# Designing a minibinder against a putative hydrolase

The target is a putative hydrolase with a phosphatase-like domain from Enterobacteriaceae, possibly just one domain of that protein.

Target sequence: MHFDIAWQEVDTVLLDMDGTLLDLAFDNYFWQTLVPETWGAARGLNLQEAKDAMRQEYHAVQHTLNWYCLDYWSERLGLDICAMTSEQGPRATLREDTVPFLDALKACGKRRILLTNAHPHNLAVKLKHTGLDAHLDLLLSTHTFWLSERGSAPVARRGGGDWP

Starting binder sequence: MEVVDDEGDPVYVLRFGDNFKVIAVKKKKDDDELRELVRELMQGKGFVFVDFDEEDFRRILRAFSRKDDSPVRFFRL

Predicted starting complex, target first:
């Protein structure tokens, strides 16, 4: 099925972060390997046992605000999730086409706004290590909504980059 | 069928696989209007989800990258 959008008439483009502008290397490693491995080691589980257990934990809060809440996960798992996220910041990576795409939007006069569910701590870590915010006009959070040139919006993210 | 915001302007949610998501908004919106649009998005109102393939994605990129034949890789998700 073909669809046409009058792109010359579009003023603003809202863009998801994880999976859209960043690849998923950070989130996949962090939540599918590092967290299960660290959590499971304290409990005598091998990696596969730990992954299976964590998958149940993730499923139980999928589609809730707790999914994105680093304080929830820190308390639930007995881990310092914020510290672990900061240590893994270098894994945050722009998708190969991100900068060319954002530059093309700018060249066409389009306003480029990040719309993300990522927790503010994780957003800050990812921006620091990728420089993504330099290519955007505004940053928006789905949980605490405001516009900021500096991108300080609170952010929560579901795995896989789901939008409501 | 077009889906419109509360002022009658089309809003398109473009989806490529599960991960690549872009929302195209025709009318320039101030901060309060953007907050309301995001609130409507969170409620699932006023959207057309448009699944597109690699040719549609390439068409979108050409619309924004008219100046040259930049090689843009298309991602399958």
């Amino acid at each position: 099925m073909h669809f046409d959008i009058a792109w010359q008439e579009v003023d603003t483009v809202l863009l998801d972060m994880d999976g859209t502008l960043l690849d998923l290397a950070f989130d996949n490693y962090f939540w599918q390997t590092l967290v299960p491995e660290t959590w499971g080691a304290a409990r005598g589980l091998n990696l596969q046992e730990a992954k299976d257990a964590m998958r149940q934990e993730y499923h139980a809060v999928q589609h809730t605000l707790n999914w994105y809440c680093l304080d929830y996960w820190s308390e639930r798992l007995g881990l310092d999730i914020c510290a672990m996220t900061s240590e893994q910041g270098p894994r945050a990576t722009l998708r190969e086409d991100t900068v060319p795409f954002l530059d093309a939007l700018k060249a066409c006069g389009k306003r480029r706004i990040l719309l993300t569910n990522a927790h503010p701590h994780n957003l800050a870590v990812k921006l620091k290590h990728t420089g993504l915010d330099a290519h955007l006009d505004l940053l928006l959070s789905t949980h605490t909504f405001w516009l900021s040139e500096r991108g300080s919006a609170p952010v929560a993210r579901r795995g896989g980059g789901d939008w409501p | 069928m077009e889906v419109v915001d509360d002022e009658g302007d089309p809003v398109y949610v473009l989806r490529f696989g599960d991960n690549f998501k872009v929302i195209a908004v025709k009318k320039k919106k101030d901060d309060d209007e953007l907050r309301e649009l995001v609130r409507e998005l969170m409620q699932g109102k006023g959207f057309v989800f448009v699944d597109f393939d690699e040719e549609d994605f390439r068409r979108i990129l050409r619309a924004f990258s008219r100046k040259d034949d930049s090689p843009v890789r298309f991602f399958r998700l």

All structures and binding effects described here come from computation rather than measurement.

## The second strand and the helices

Trial 1 makes two replacements in the binder, N19S and M42Y. In the second strand, N19 rests on target G19 and forms a backbone hydrogen bond to target T20. In the first helix, M42 lies against target T142 and P164. The variant's predicted engagement with the target intensifies, and it becomes the current lead. The pose shifts, leaving S19 in faint contact, while Y42 hydrogen-bonds to target N117 and packs against T142 and W146. A ring with a polar tip plausibly suits this site, though either replacement could be responsible.

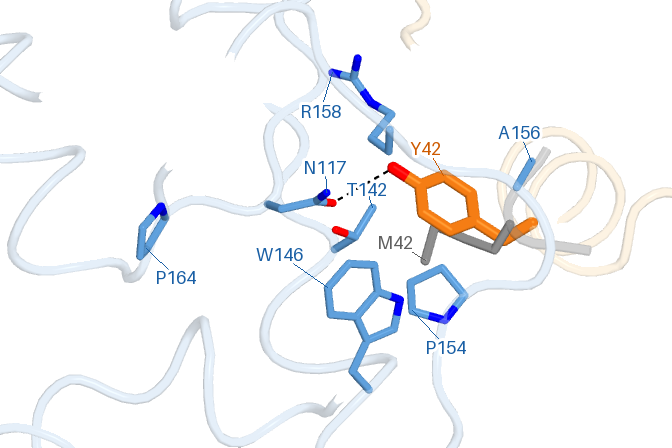
M42Y near target N117, T142 and W146, with the old side chain in gray, the new one in orange and target residues in blue. These views use one predicted model apiece and draw its polar contacts as dashes; the text goes by what most predictions agree on, which may be fewer bonds.

Trial 2 pairs F20I with S65I. Strand residue F20 leans on target R157, and S65, in the second helix, grazes target D97, P100 and F101. Next to the current lead, the variant is predicted to bind about equally well, and it is set aside. I20 only brushes target D16, while I65 settles against target P100, so one contact may simply offset the loss of another.

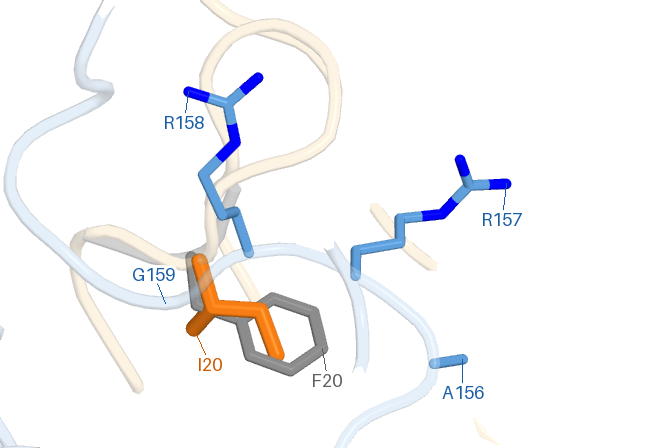
F20I beside target A156, R157, R158 and G159.

Trial 3 alters the second helix with D56L and F64L. D56 hydrogen-bonds to target H2, and F64 sits among target W7, F101, A104 and L105. The computed effect is reduced engagement, so the lead stands. No reliable pose emerges. Leucine can neither make aspartate's side-chain hydrogen bond nor cover as much surface as phenylalanine, and either loss could matter.

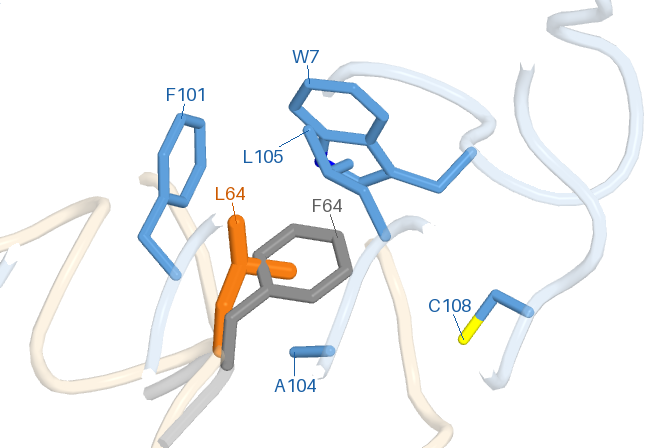
F64L among target W7, F101, A104, L105 and C108.

## The strand pairing and the loops

Trial 4 tests K21A alone. In the second strand, K21 pairs backbone to backbone with target D16, hydrogen-bonds to the backbone of target G19 and rests on target T20. The replacement is predicted to hurt binding and is dropped. The variant has no dependable placement on the target. Alanine can still make backbone hydrogen bonds, so the loss probably reflects lysine's long, charged side chain.

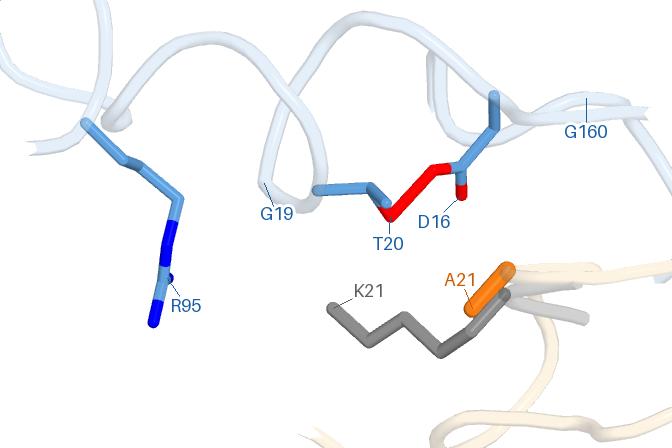
K21A near target D16, G19 and T20.

Trial 5 introduces F74L at a loop position with no consistent target contact. Judged against the current lead, the modelled hold is neither firmer nor looser, and F74 stays. L74 skims target F3, D4 and W7, while a few contacts elsewhere lapse. This position appears to contribute little with either side chain.

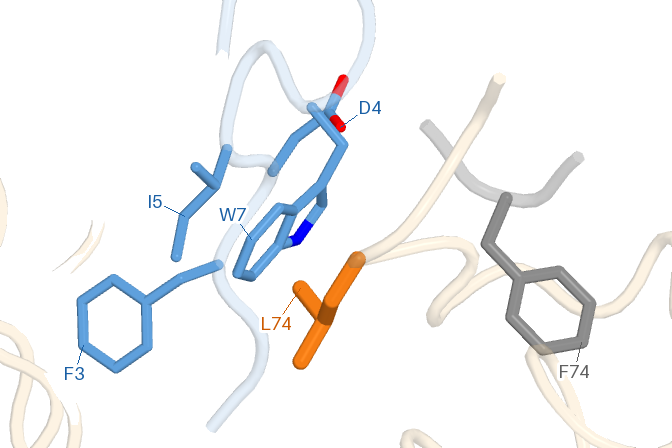
F74L near target F3, D4, I5 and W7, with the old binder superimposed on the new pose.

Trial 6 combines K28M and S65L. Loop residue K28 lies against target D11, and S65 lightly touches target D97, P100 and F101. Predicted engagement fades sharply, and both replacements are discarded. The pose is too uncertain to read. Removing a positive charge beside an aspartate is one possible cause. Isoleucine was tolerated at position 65 in trial 2, but leucine has a different shape and cannot be cleared of blame.

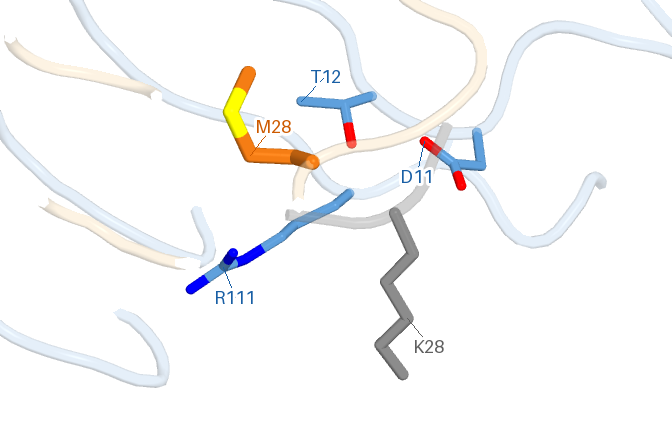
K28M beside target D11, T12 and R111.

Trial 7 makes M1I and K21R. The terminal M1 grazes target F3, and K21 contacts target D16, G19 and T20. Next to the current lead, the variant is expected to bind worse, so it goes no further. It yields no trustworthy pose. Arginine keeps the charge but ends in a broad, flat group that may fit poorly here, although M1I could also contribute.

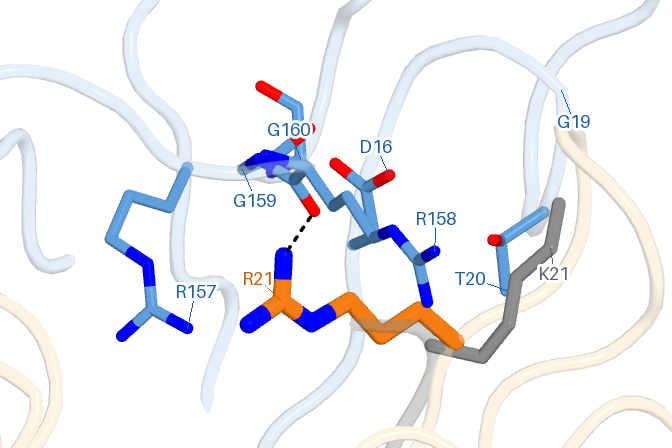
K21R near target D16, G19, T20 and R157 to G160.

Trial 8 places D69P in a loop, where the aspartate has no lasting contact with the target. Computed engagement is comparable to that of the current lead, which is retained. P69 just reaches target W7, and small contacts come and go elsewhere. The loop seems to accept proline's restricted backbone without benefiting from it.

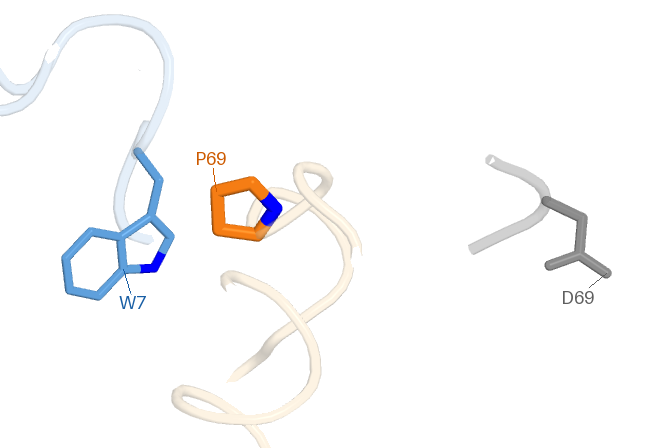
D69P near target W7, with the old binder superimposed on the new pose.

Trial 9 joins V25F to F64M. Strand residue V25 forms backbone hydrogen bonds with target D11 and T12, and F64 packs against target W7, F101, A104 and L105. Together the replacements are predicted to hurt binding, and neither is kept. No convincing pose is found. A bulky ring might disturb the strand pairing, or flexible methionine might fill the hydrophobic site less well. Both variants lacking F64 lose ground, but each carries a second change.

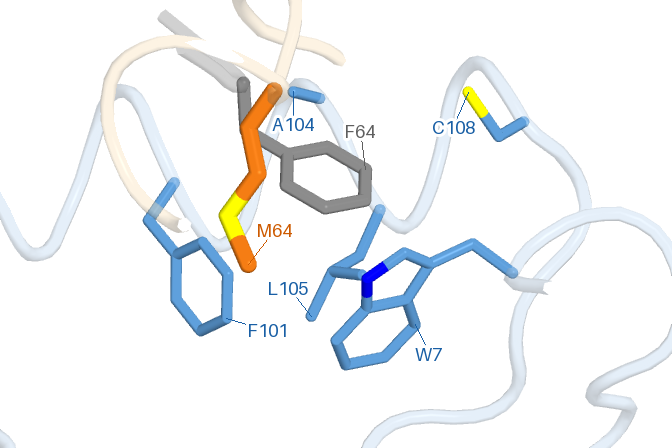
F64M among target W7, F101, A104, L105 and C108, with the variant superimposed on the earlier design's pose.

## The first helix and the binder's sheet

Trial 10 revisits F20I, now with L34I. F20 leans on target R157, while L34, in the first helix, only skirts target L14, R111, I113 and L138. Judged against the current lead, the predicted hold is firmer, and this variant takes its place. I34 packs against target I113, and I20 makes only glancing contacts. Isoleucine branches close to the backbone, which may present a better surface to the target's strand. Trial 2 makes L34I the likelier contributor, but it is never tested alone.

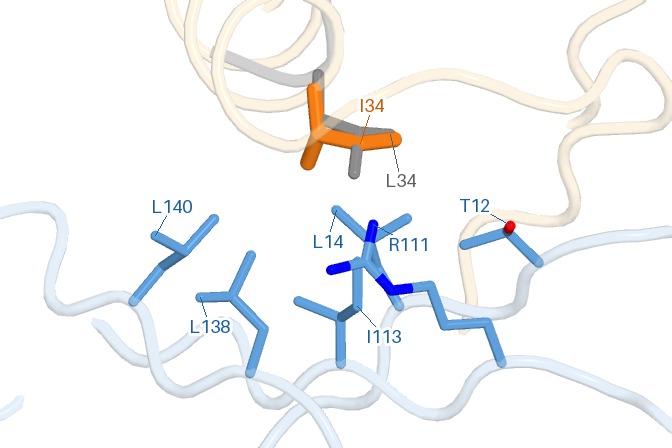
L34I facing target L14, R111, I113 and L138.

Trial 11 applies I20Y and D31W. I20 brushes target D16, A156 and R158, while D31, in the first helix, forms a salt bridge with target R111 and rests on L138. The variant's modelled engagement fades steeply, and the lead is unchanged. Y20 reaches target G19 and T20 and hydrogen-bonds to R95, and W31 packs against target I113 and L138. The salt bridge is gone, however. Its loss, or the strain of fitting large rings, may outweigh the added contacts.

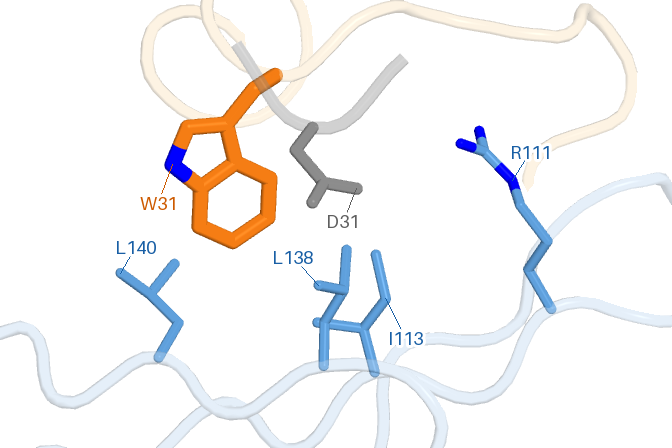
D31W beside target R111, I113, L138 and L140.

Trial 12 tests S70D in a loop, where the serine makes no regular target contact. The variant is predicted to bind about as well as the current lead and is not adopted. D70 also stays clear of the target, which probably explains why the added charge matters little.

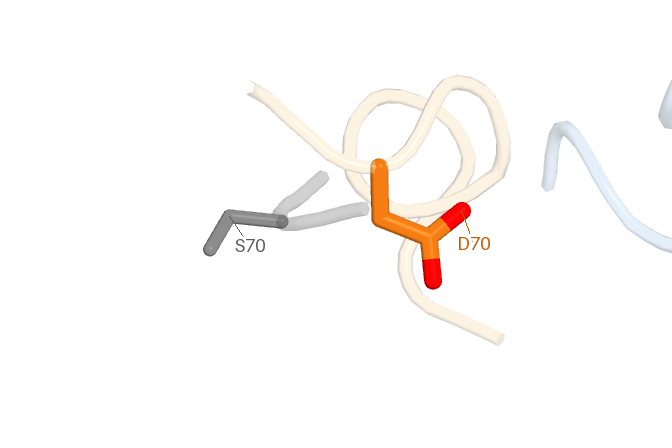
S70D with the old binder superimposed on the new pose and no target residue close enough to draw.

Trial 13 makes F16M in the first strand, where F16 has no persistent contact with the target. The computed effect is improved engagement, and the variant becomes the current lead. M16 has no such contact either, so the interface does not explain the gain. A change in the binder's own packing is one possibility.

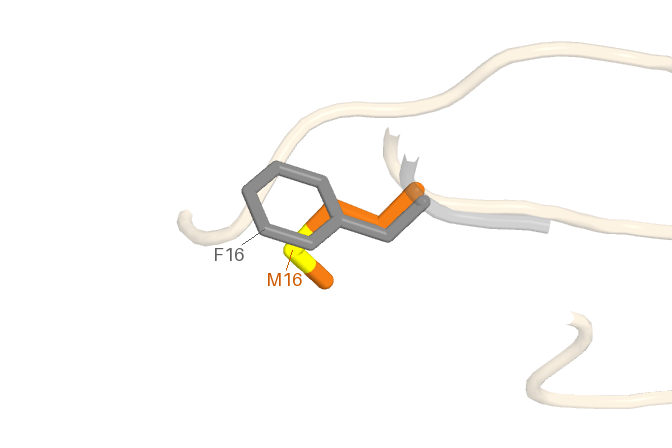
F16M, with no target residue near enough to be shown.

Trial 14 couples I20V with K28T. I20 now grazes target D16 and R157, and K28 lies against target D11. The pair is predicted to hurt binding and is left behind. V20 remains in light contact, while T28 makes a backbone hydrogen bond to target D11. As in trial 6, a positive charge beside that aspartate is lost, which suggests a role for lysine without isolating it.

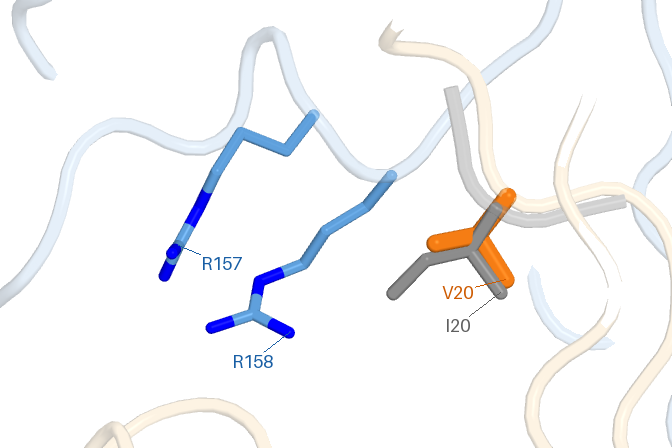
I20V near target R157 and R158.

Trial 15 introduces R39Y in the first helix. R39 packs against target F145 and forms a salt bridge with target E149. Judged against the current lead, the expected hold is neither firmer nor looser, so R39 stays. Y39 touches the target only lightly, but binder E36 gains a salt bridge with target R150 and binder V72 pairs with the backbone of target I5. These gains may compensate for the lost charge pair.

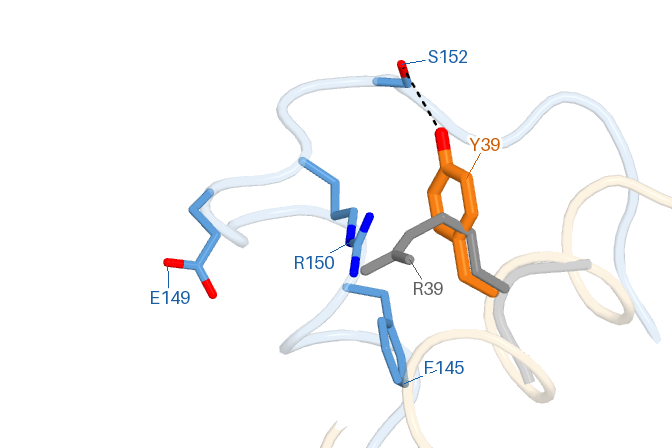
R39Y near target F145, E149, R150 and S152.

## The hydrophobic face and the paired strand

Trial 16 combines V22M and F57Y. Strand residue V22 touches target L15, and F57, in the second helix, rests on target T20 and R95. Predicted engagement intensifies, making this variant the current lead. M22 extends to target W7, V13 and F101 as well as L15. Y57 keeps the ring's contacts and adds a hydrogen bond to the backbone of target T20. Fuller hydrophobic packing and the new hydroxyl are both plausible causes, and their shares cannot be separated.

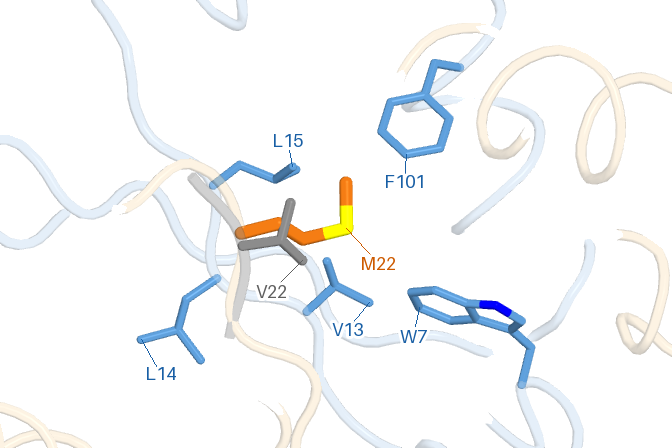
V22M among target W7, V13, L14, L15 and F101.

Trial 17 makes Y12V and I23F. In the first strand, Y12 covers target F3 and I5. In the second, I23 packs against target L14 and pairs with its backbone. Next to the current lead, the variant is predicted to bind far worse, and it is rejected. V12 keeps the same partners, and F23 keeps its own while adding target L115, so the contacts do not account for the drop. Valine may cover too little surface, or phenylalanine may crowd the interface.

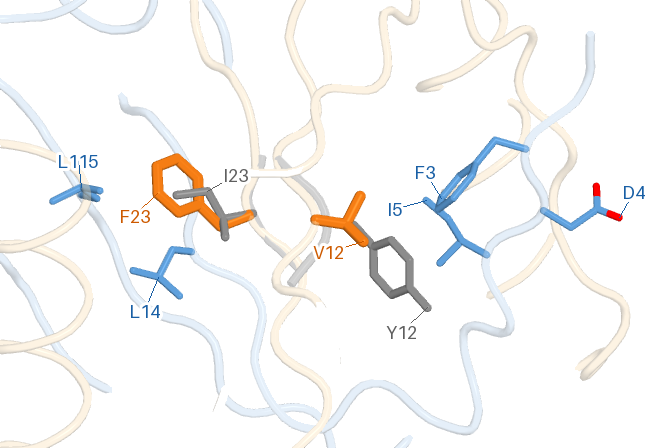
I23F and Y12V near target F3, D4, I5, L14 and L115.

Trial 18 pairs K21A with K29L. In the current lead, K21 makes both a backbone pairing and a salt bridge with target D16, while loop residue K29 grazes target D11 and R111. Computed engagement is greatly reduced, and the lead stands. A21 preserves the pairing but loses the salt bridge. L29 makes a backbone hydrogen bond to target R111, and binder V38 loses contact with target F145. Trial 4 points to K21A as a likely cause, though K29L may add to the cost.

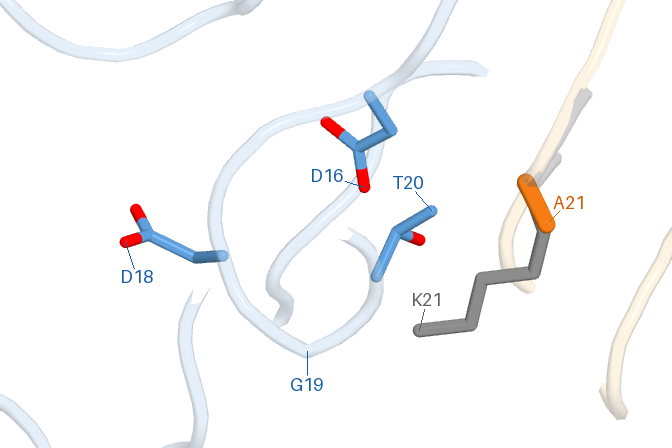
K21A near target D16, D18, G19 and T20.

## What the predictions favor

The best design is the lead from trial 16, carrying F16M, N19S, F20I, V22M, L34I, M42Y and F57Y. It has a confidently modelled interface and is predicted to bind far better than the starting binder.

Final binder sequence: MEVVDDEGDPVYVLRMGDSIKMIAVKKKKDDDEIRELVRELYQGKGFVFVDFDEEDYRRILRAFSRKDDSPVRFFRL

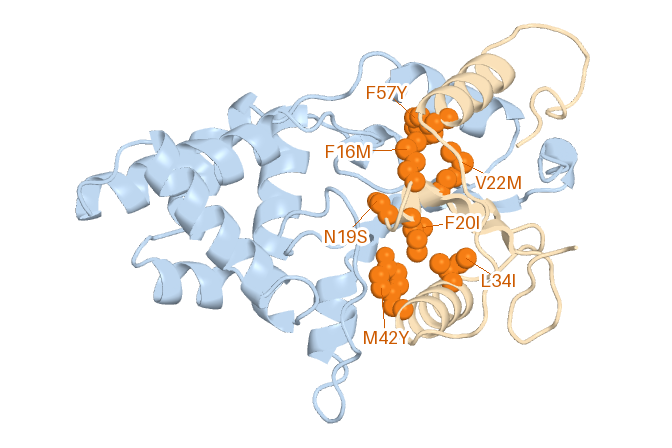
The whole final complex, with the target in pale blue, the binder in pale orange and side chains that differ from the start as orange spheres.

The predictions favor a binder whose second strand pairs with the target's backbone, through positions 21, 23 and 25 against target D16, L14, T12 and D11. Lysine at 21, opposite target D16, is the best-supported side chain, since even a lone replacement with alanine weakens predicted binding.

Around that strand, the favored designs pack hydrophobic side chains against the target. Binder M22 and F64 meet target W7 and F101, Y12 covers target F3 and I5, and I34 meets target I113. Tyrosines at 42 and 57 combine ring packing with hydrogen bonds to target N117 and T20. Binder K28 and D31 supply charges opposite to those of target D11 and R111. Most of these preferences rest on paired replacements and remain tentative. Methionine at 16 is favored without steady target contact, while the loop changes at 69, 70 and 74 make little difference.

The predictions argue for avoiding the loss of charge at 21, 28 and 31, smaller side chains at 12 and 64, and bulky rings at 23 and 25, even where a larger residue would touch more of the target.